Designing a minibinder against a nucleotidyltransferase domain-containing protein

The site on this nucleotidyltransferase domain-containing protein mixes two kinds of chemistry. Its helices expose leucines, isoleucines and aromatic rings, with lysines and glutamates close by, so a binder has to cover greasy surface while accommodating charge. The binder here has 78 residues and presents two helices and an N-terminal loop. Every structure and effect below is a computational prediction, untested by experiment.

Target sequence: MEAFELLTYNGARQLFETLRYYPKRQFSINELAKTAKLPFTTTWKLIQKFERAQIVDVVLIGKSRAVQYKERSPFSQLILKILALSKSPQALSIPELKRLLRAKEEIARAYLFGSVARNQEKLESDVDIALFVKKKIDTSSFISSLYEKYGVKVVPITFDSREEFDDFLKDKKKVRLV

Starting binder: HFSLEEFSEEPLKILKEIVRAAADRLRRYIDRLEEIAEQGGGGASERRKAAARRARDRIVESYSELKDILAAVEAASS

Predicted complex (target, then binder):
Amino acid sequence: MEAFELLTYNGARQLFETLRYYPKRQFSINELAKTAKLPFTTTWKLIQKFERAQIVDVVLIGKSRAVQYKERSPFSQLILKILALSKSPQALSIPELKRLLRAKEEIARAYLFGSVARNQEKLESDVDIALFVKKKIDTSSFISSLYEKYGVKVVPITFDSREEFDDFLKDKKKVRLV
Amino acid sequence: HFSLEEFSEEPLKILKEIVRAAADRLRRYIDRLEEIAEQGGGGASERRKAAARRARDRIVESYSELKDILAAVEAASS
Repeated sequence: MEAFELLTYNGARQLFETLRYYPKRQFSINELAKTAKLPFTTTWKLIQKFERAQIVDVVLIGKSRAVQYKERSPFSQLILKILALSKSPQALSIPELKRLLRAKEEIARAYLFGSVARNQEKLESDVDIALFVKKKIDTSSFISSLYEKYGVKVVPITFDSREEFDDFLKDKKKVRLV
Repeated sequence: HFSLEEFSEEPLKILKEIVRAAADRLRRYIDRLEEIAEQGGGGASERRKAAARRARDRIVESYSELKDILAAVEAASS
């Protein structure tokens, strides 16, 4: 996601993001331009570049060109590696956070929200999580573990009502953890 | 390691811009974590400083790898 923001020149980010989101879909150039919210001419020029880099295949189907994302190409794989290398301490902590939350049977559902979920975190940003629990839990052990391992501050908000939980998250960008 | 010989000029330019921006972002994280690790304070500050150093060390490894990729991309585009 962050590397998509780094690709902002000439709409390359928007195009690459669209292709990755629908990795199995074949697009016409016109469909791709509309979906990526780019001018047709810009999209066509970028697709020619992406084809030469083996990010996409472009095949003729009748009179139309069909564009297919090559998820496993060297360029696509290198971009994904760069994305993984450019993660914040908060983002790096998420796999372990998931593991620790999933180990607690009392937690019925959990979501990441706030700046980390929006990929807008600053170094001092909290890792904000919402927990729907079946019964009261002690959160201190995983909070301490992540602080000591990653230097990040996890801040939970706990709900015992599904209605209140859903209402709290209704209009927020969120990422499922449990 | 990826082979950069397969890439034409346009993908290398795009890749260079991406890697440079990613490395610059990680440099800023490293600088801030070093500031935190050097701050004085009372008792709990030692745990905070140790955590900052640990976070910094993880990012430094990624930063070094991004710099290697950038150097390779710059060499391939010369």

All substitutions are in the binder, and each mutant is made from the best design so far and compared with it.

Mutant 1. R54N replaces a helix 2 arginine that lies against target E148 and hydrogen-bonds to its backbone. The change is computed to be favorable and is carried forward. Asparagine keeps the backbone bond, while binder I14 gains contact with target F75, and binder R25 reaches target M1 and forms a salt bridge with target E121. A short amide may make the same bond with less flexibility to lose.

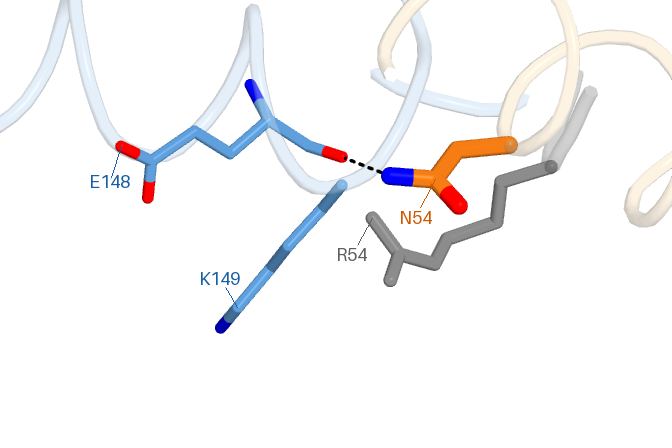
R54N beside target E148 and K149, with the old side chain gray, the new one orange and target residues blue. The close-ups each come from a single predicted structure, whose polar contacts are dashed; some don't hold up in repeat predictions, and the text doesn't count them.

Mutant 2. R25Y+I59K changes the helix 1 arginine that meets target M1 and E121, and a helix 2 isoleucine resting on target P89. Computed binding goes down sharply. The tyrosine settles against target S88 and L123, while the lysine only grazes target L85, K87 and L92. Binder N54 loses its hydrogen bond, and binder A55 leaves target P89. A positive charge among leucines and another lysine is a plausible cause, but either substitution could be responsible.

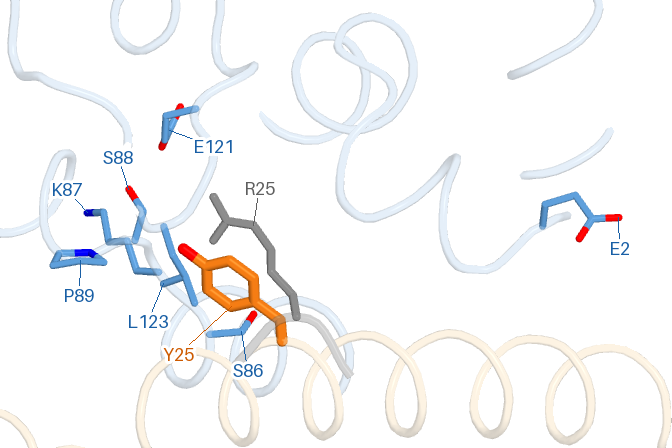
R25Y with target residues including S88, E121 and L123.

Mutant 3. E65G removes a helix 2 glutamate that pairs with target K81 and leans on target L85. Predicted binding is essentially unchanged. Glycine hardly reaches the leucine, and the bridge from binder R25 to target E121 also disappears. Both ion pairs seem dispensable, perhaps because water competes for them.

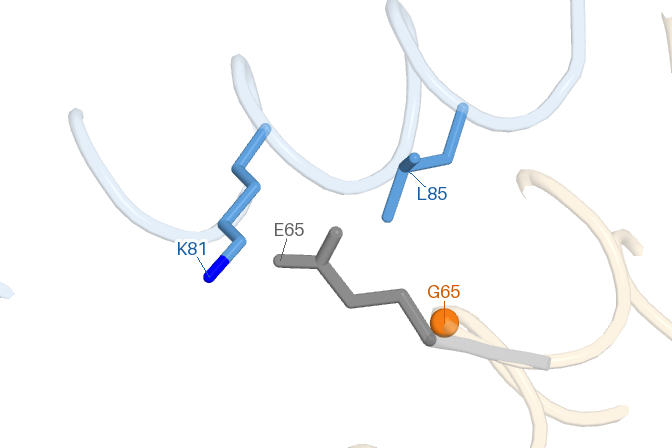
E65G near target K81 and L85.

Mutant 4. I18L alters a helix 1 residue in contact with target L7 and I79. The mutant performs about equally in silico and is not kept. Leucine holds both contacts and adds target A3 and I82, although binder I59 slips off target P89. This hydrophobic patch appears to accept either shape.

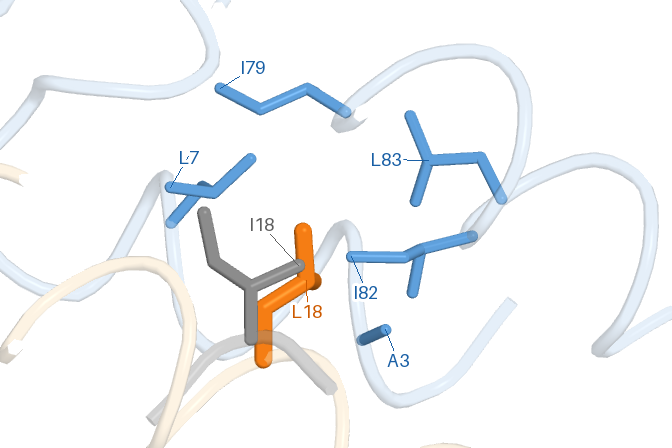
I18L among target A3, L7, I79, I82 and L83.

Mutant 5. E6Q neutralizes a loop glutamate that only brushes target P74. The computed effect is negligible. Glutamine is just as peripheral, which probably explains why the charge matters so little.

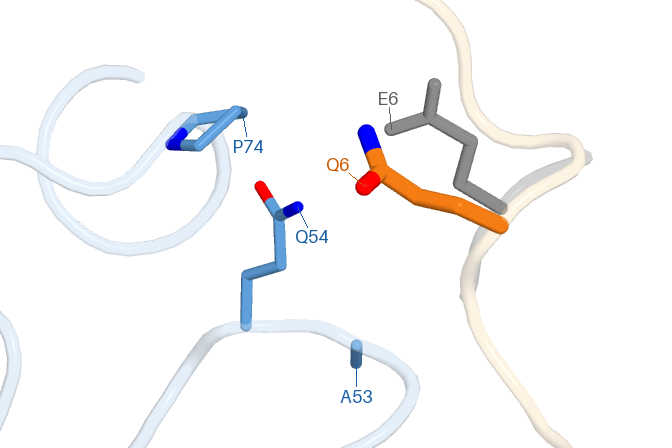
E6Q near target A53, Q54 and P74, with the old binder superimposed on the new pose.

Mutant 6. E17R+L33F changes two helix 1 residues, a glutamate skimming target L6 and a leucine against target L123. The result is neither a better nor a poorer predicted binder. The arginine makes only glancing contact with target F4, and the phenylalanine lies on target P89. Position 17 seems too marginal for its charge to count, and the ring may simply trade one nonpolar partner for another.

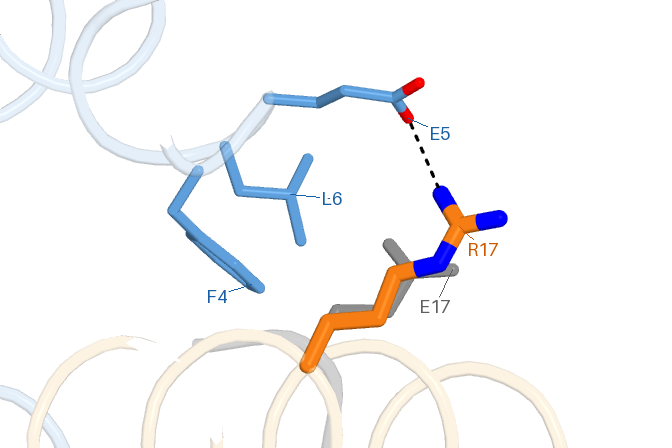
E17R beside target F4, E5 and L6.

Mutant 7. F7I replaces the loop phenylalanine that covers target P74 and F75. Computed binding holds steady. Isoleucine covers the same residues, suggesting that a sizable hydrophobe will do here without being aromatic.

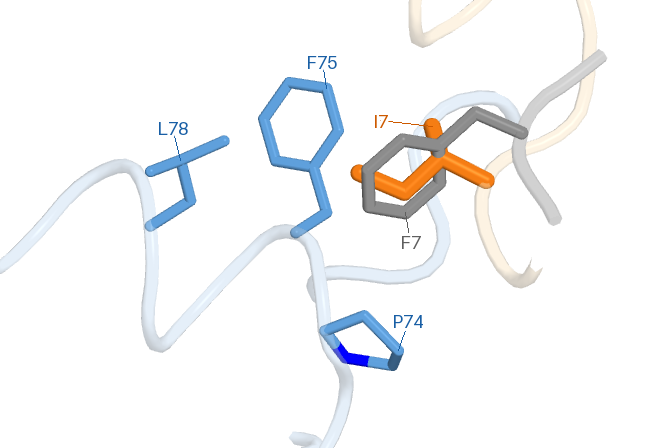
F7I against target P74, F75 and L78.

Mutant 8. A21V+R32Q alters a helix 1 alanine touching target L6 and an arginine lying along target L123. No real change in affinity is expected. Valine finds no consistent partner, while glutamine keeps the leucine contact, presumably through its methylene groups. Binder R25 again lets go of target E121 without evident cost.

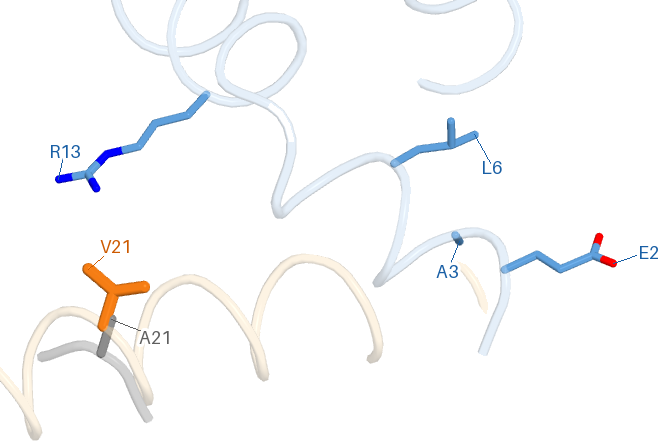
A21V near target E2, A3, L6 and R13.

Mutant 9. R47P+I59V changes two helix 2 residues, the arginine against target Y147 and the isoleucine on target P89. This mutant underperforms in silico. Valine still meets the target proline, but the new P47 scarcely reaches the tyrosine. Proline lacks arginine's reach and charge and can disturb a helix, making it the likelier culprit, though the pairing leaves that unproven.

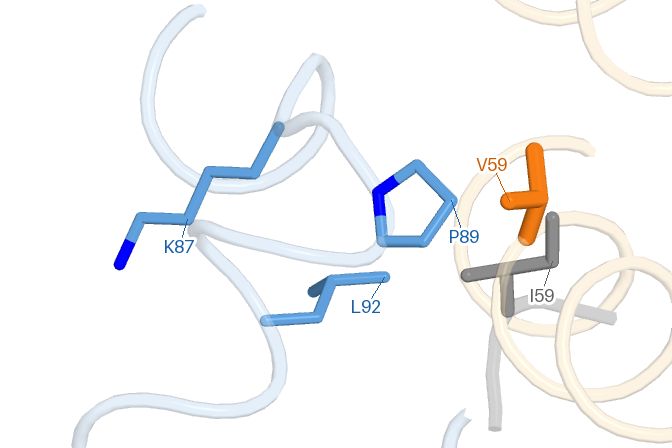
I59V beside target K87, P89 and L92.

Mutant 10. E17L+R48E replaces residues on the fringes of target L6 and Y147, respectively. Computed binding stays about level. The leucine gains contact with target A3, and the glutamate remains as loosely engaged as the arginine was. Both positions have now tolerated a charge reversal, as one would expect at the edge of an interface.

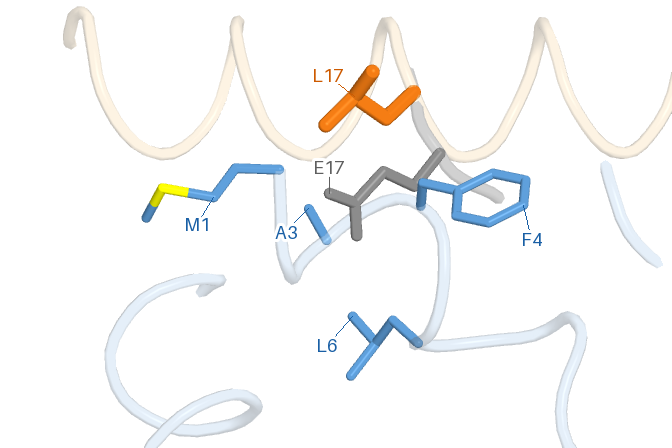
E17L near target M1, A3, F4 and L6.

Mutant 11. R25M+R47E removes two arginines, the first contacting target M1 and E121 and the second target Y147. The pair is expected to reduce affinity. Methionine lies against target S86, and glutamate keeps the tyrosine contact. In the starting design, binder R47 forms a salt bridge with target E148, so an acid here may be repelled. The loss of binder R25 could also contribute.

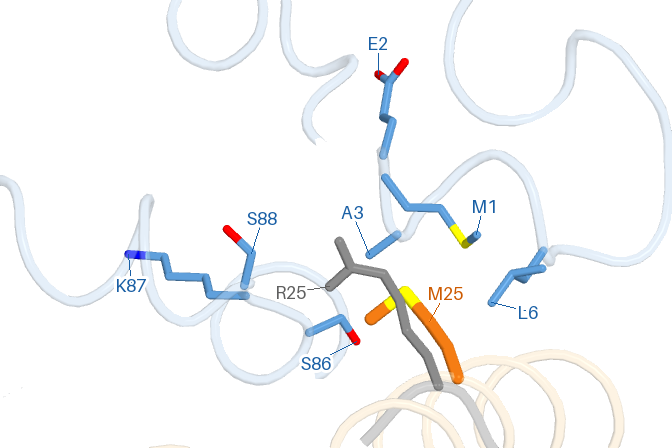
R25M with target residues including M1, E2, S86 and S88.

Mutant 12. Y29M+L66Y changes a helix 1 tyrosine spanning target S88, P89 and L123, and a helix 2 leucine seated on target I82 and L85. The combination is computed to be strongly unfavorable. Methionine keeps target S88 and L123 but exchanges P89 for S86. The new tyrosine touches target K81 and L85 but misses I82, and binder S62 loses target L85. Poorer hydrophobic fit at either position, or both, could account for the drop.

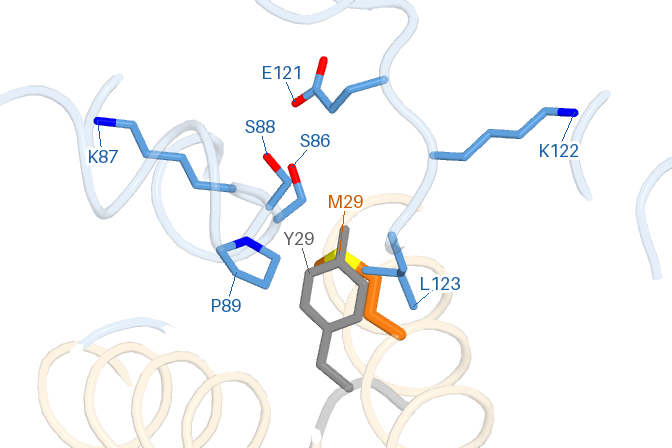
Y29M with target residues including S86, S88, P89 and L123.

Mutant 13. F7A+L66Q replaces the phenylalanine on target P74 and F75 and the leucine on target I82 and L85. This is a far poorer predicted binder. The complex cannot be modelled reliably, so no new contacts can be assigned. Shrinking one hydrophobe and making another polar probably strips away too much nonpolar contact, although their shares cannot be separated.

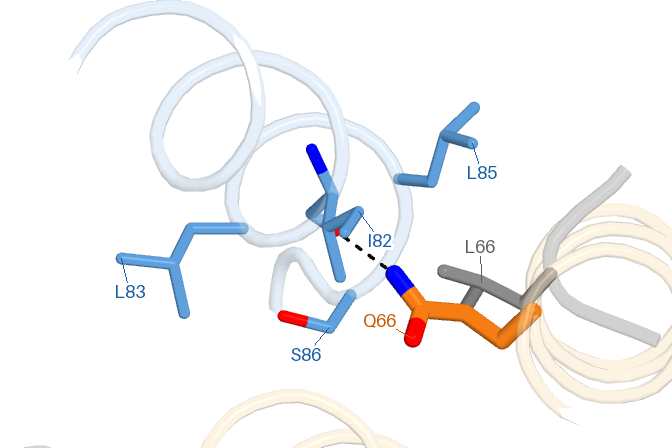
L66Q with target I82, L83, L85 and S86.

Mutant 14. L33Y substitutes the leucine that touches target L123. The outcome in silico is a near tie. Like phenylalanine before it, tyrosine rests on target P89, while binder A55 loses that contact, so the gain and losses may cancel. Binder R47 also bonds to target S144 and E148, with no net benefit.

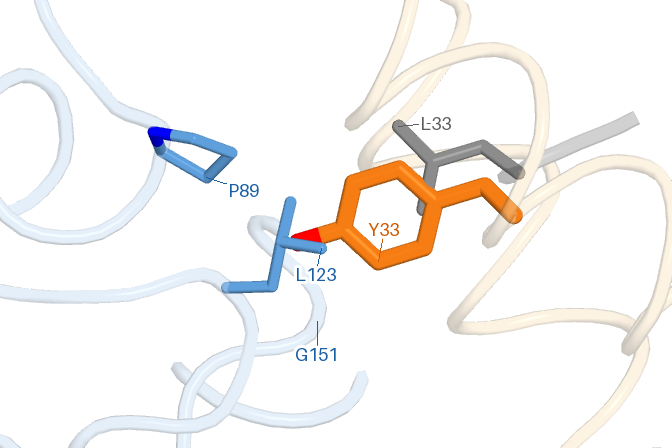
L33Y near target P89, L123 and G151.

Mutant 15. R32K+R47E alters the arginines lying against target L123 and Y147. Computed binding goes down. Both new side chains keep those contacts, so packing explains little. Lysine is a conservative replacement at a position that tolerated glutamine, and R47E also appears in the unfavorable mutant 11. That points toward repulsion from target E148, though R47E is never tested alone.

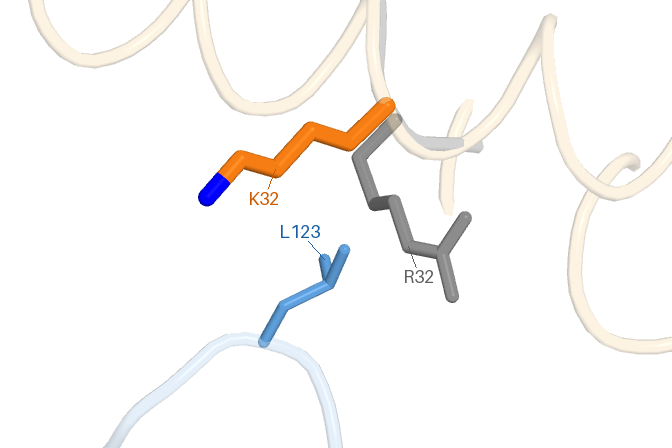
R32K beside target L123.

Mutant 16. A50R+R58L changes a helix 2 alanine with no consistent target partner, and an arginine that lies on target Y150 and hydrogen-bonds to the backbone of target K149. The pair is expected to enhance affinity, and both substitutions are kept. The new arginine forms a salt bridge with target E148, which binder R47 now joins while also hydrogen-bonding to target S144. Leucine gives up the backbone bond but stays on the tyrosine. Moving positive charge toward the glutamate and away from the lysine may help, though neither substitution can be credited alone.

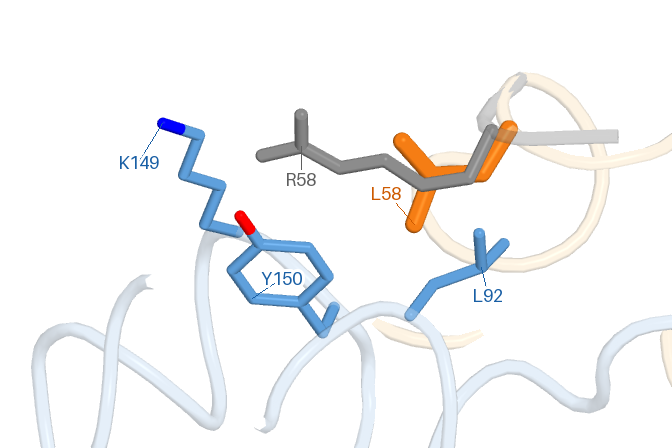
R58L beside target L92, K149 and Y150.

The best design overall is A50R+R54N+R58L, a better predicted binder than the starting sequence, with a confidently modelled interface.

Final binder: HFSLEEFSEEPLKILKEIVRAAADRLRRYIDRLEEIAEQGGGGASERRKRAARNARDLIVESYSELKDILAAVEAASS

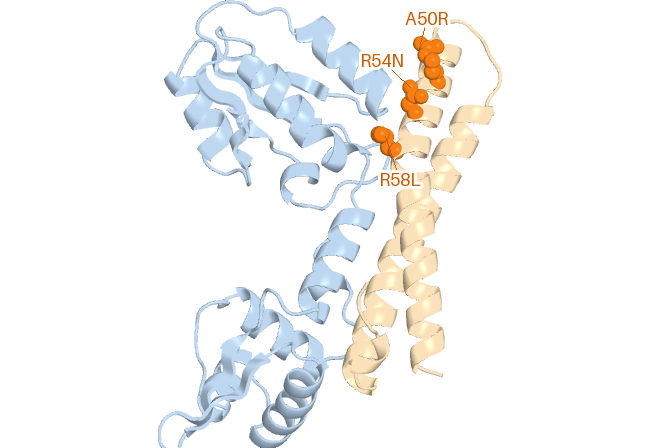
The final complex, with the target pale blue, the binder pale orange and side chains that differ from the start as orange spheres.

The predictions favor a binder that keeps broad hydrophobic cover: a large nonpolar residue at 7 for target P74 and F75, isoleucine or leucine at 18 for target L7, tyrosine at 29 across target S88, P89 and L123, and leucine at 66 on target I82 and L85. On helix 2, they favor arginines at 47 and 50 for target E148, asparagine at 54 for its backbone, and leucine at 58 on target Y150. Binder positions 6, 17, 21, 32, 33, 48 and 65 tolerate the changes tried.

The substitutions to avoid are inferred from double mutants, so each remains a suspect. They are an acid or proline at 47, lysine at 59, alanine at 7, methionine at 29, and tyrosine or glutamine at 66. Arginine is also the safer choice at 25, since both mutants that replace it underperform in silico.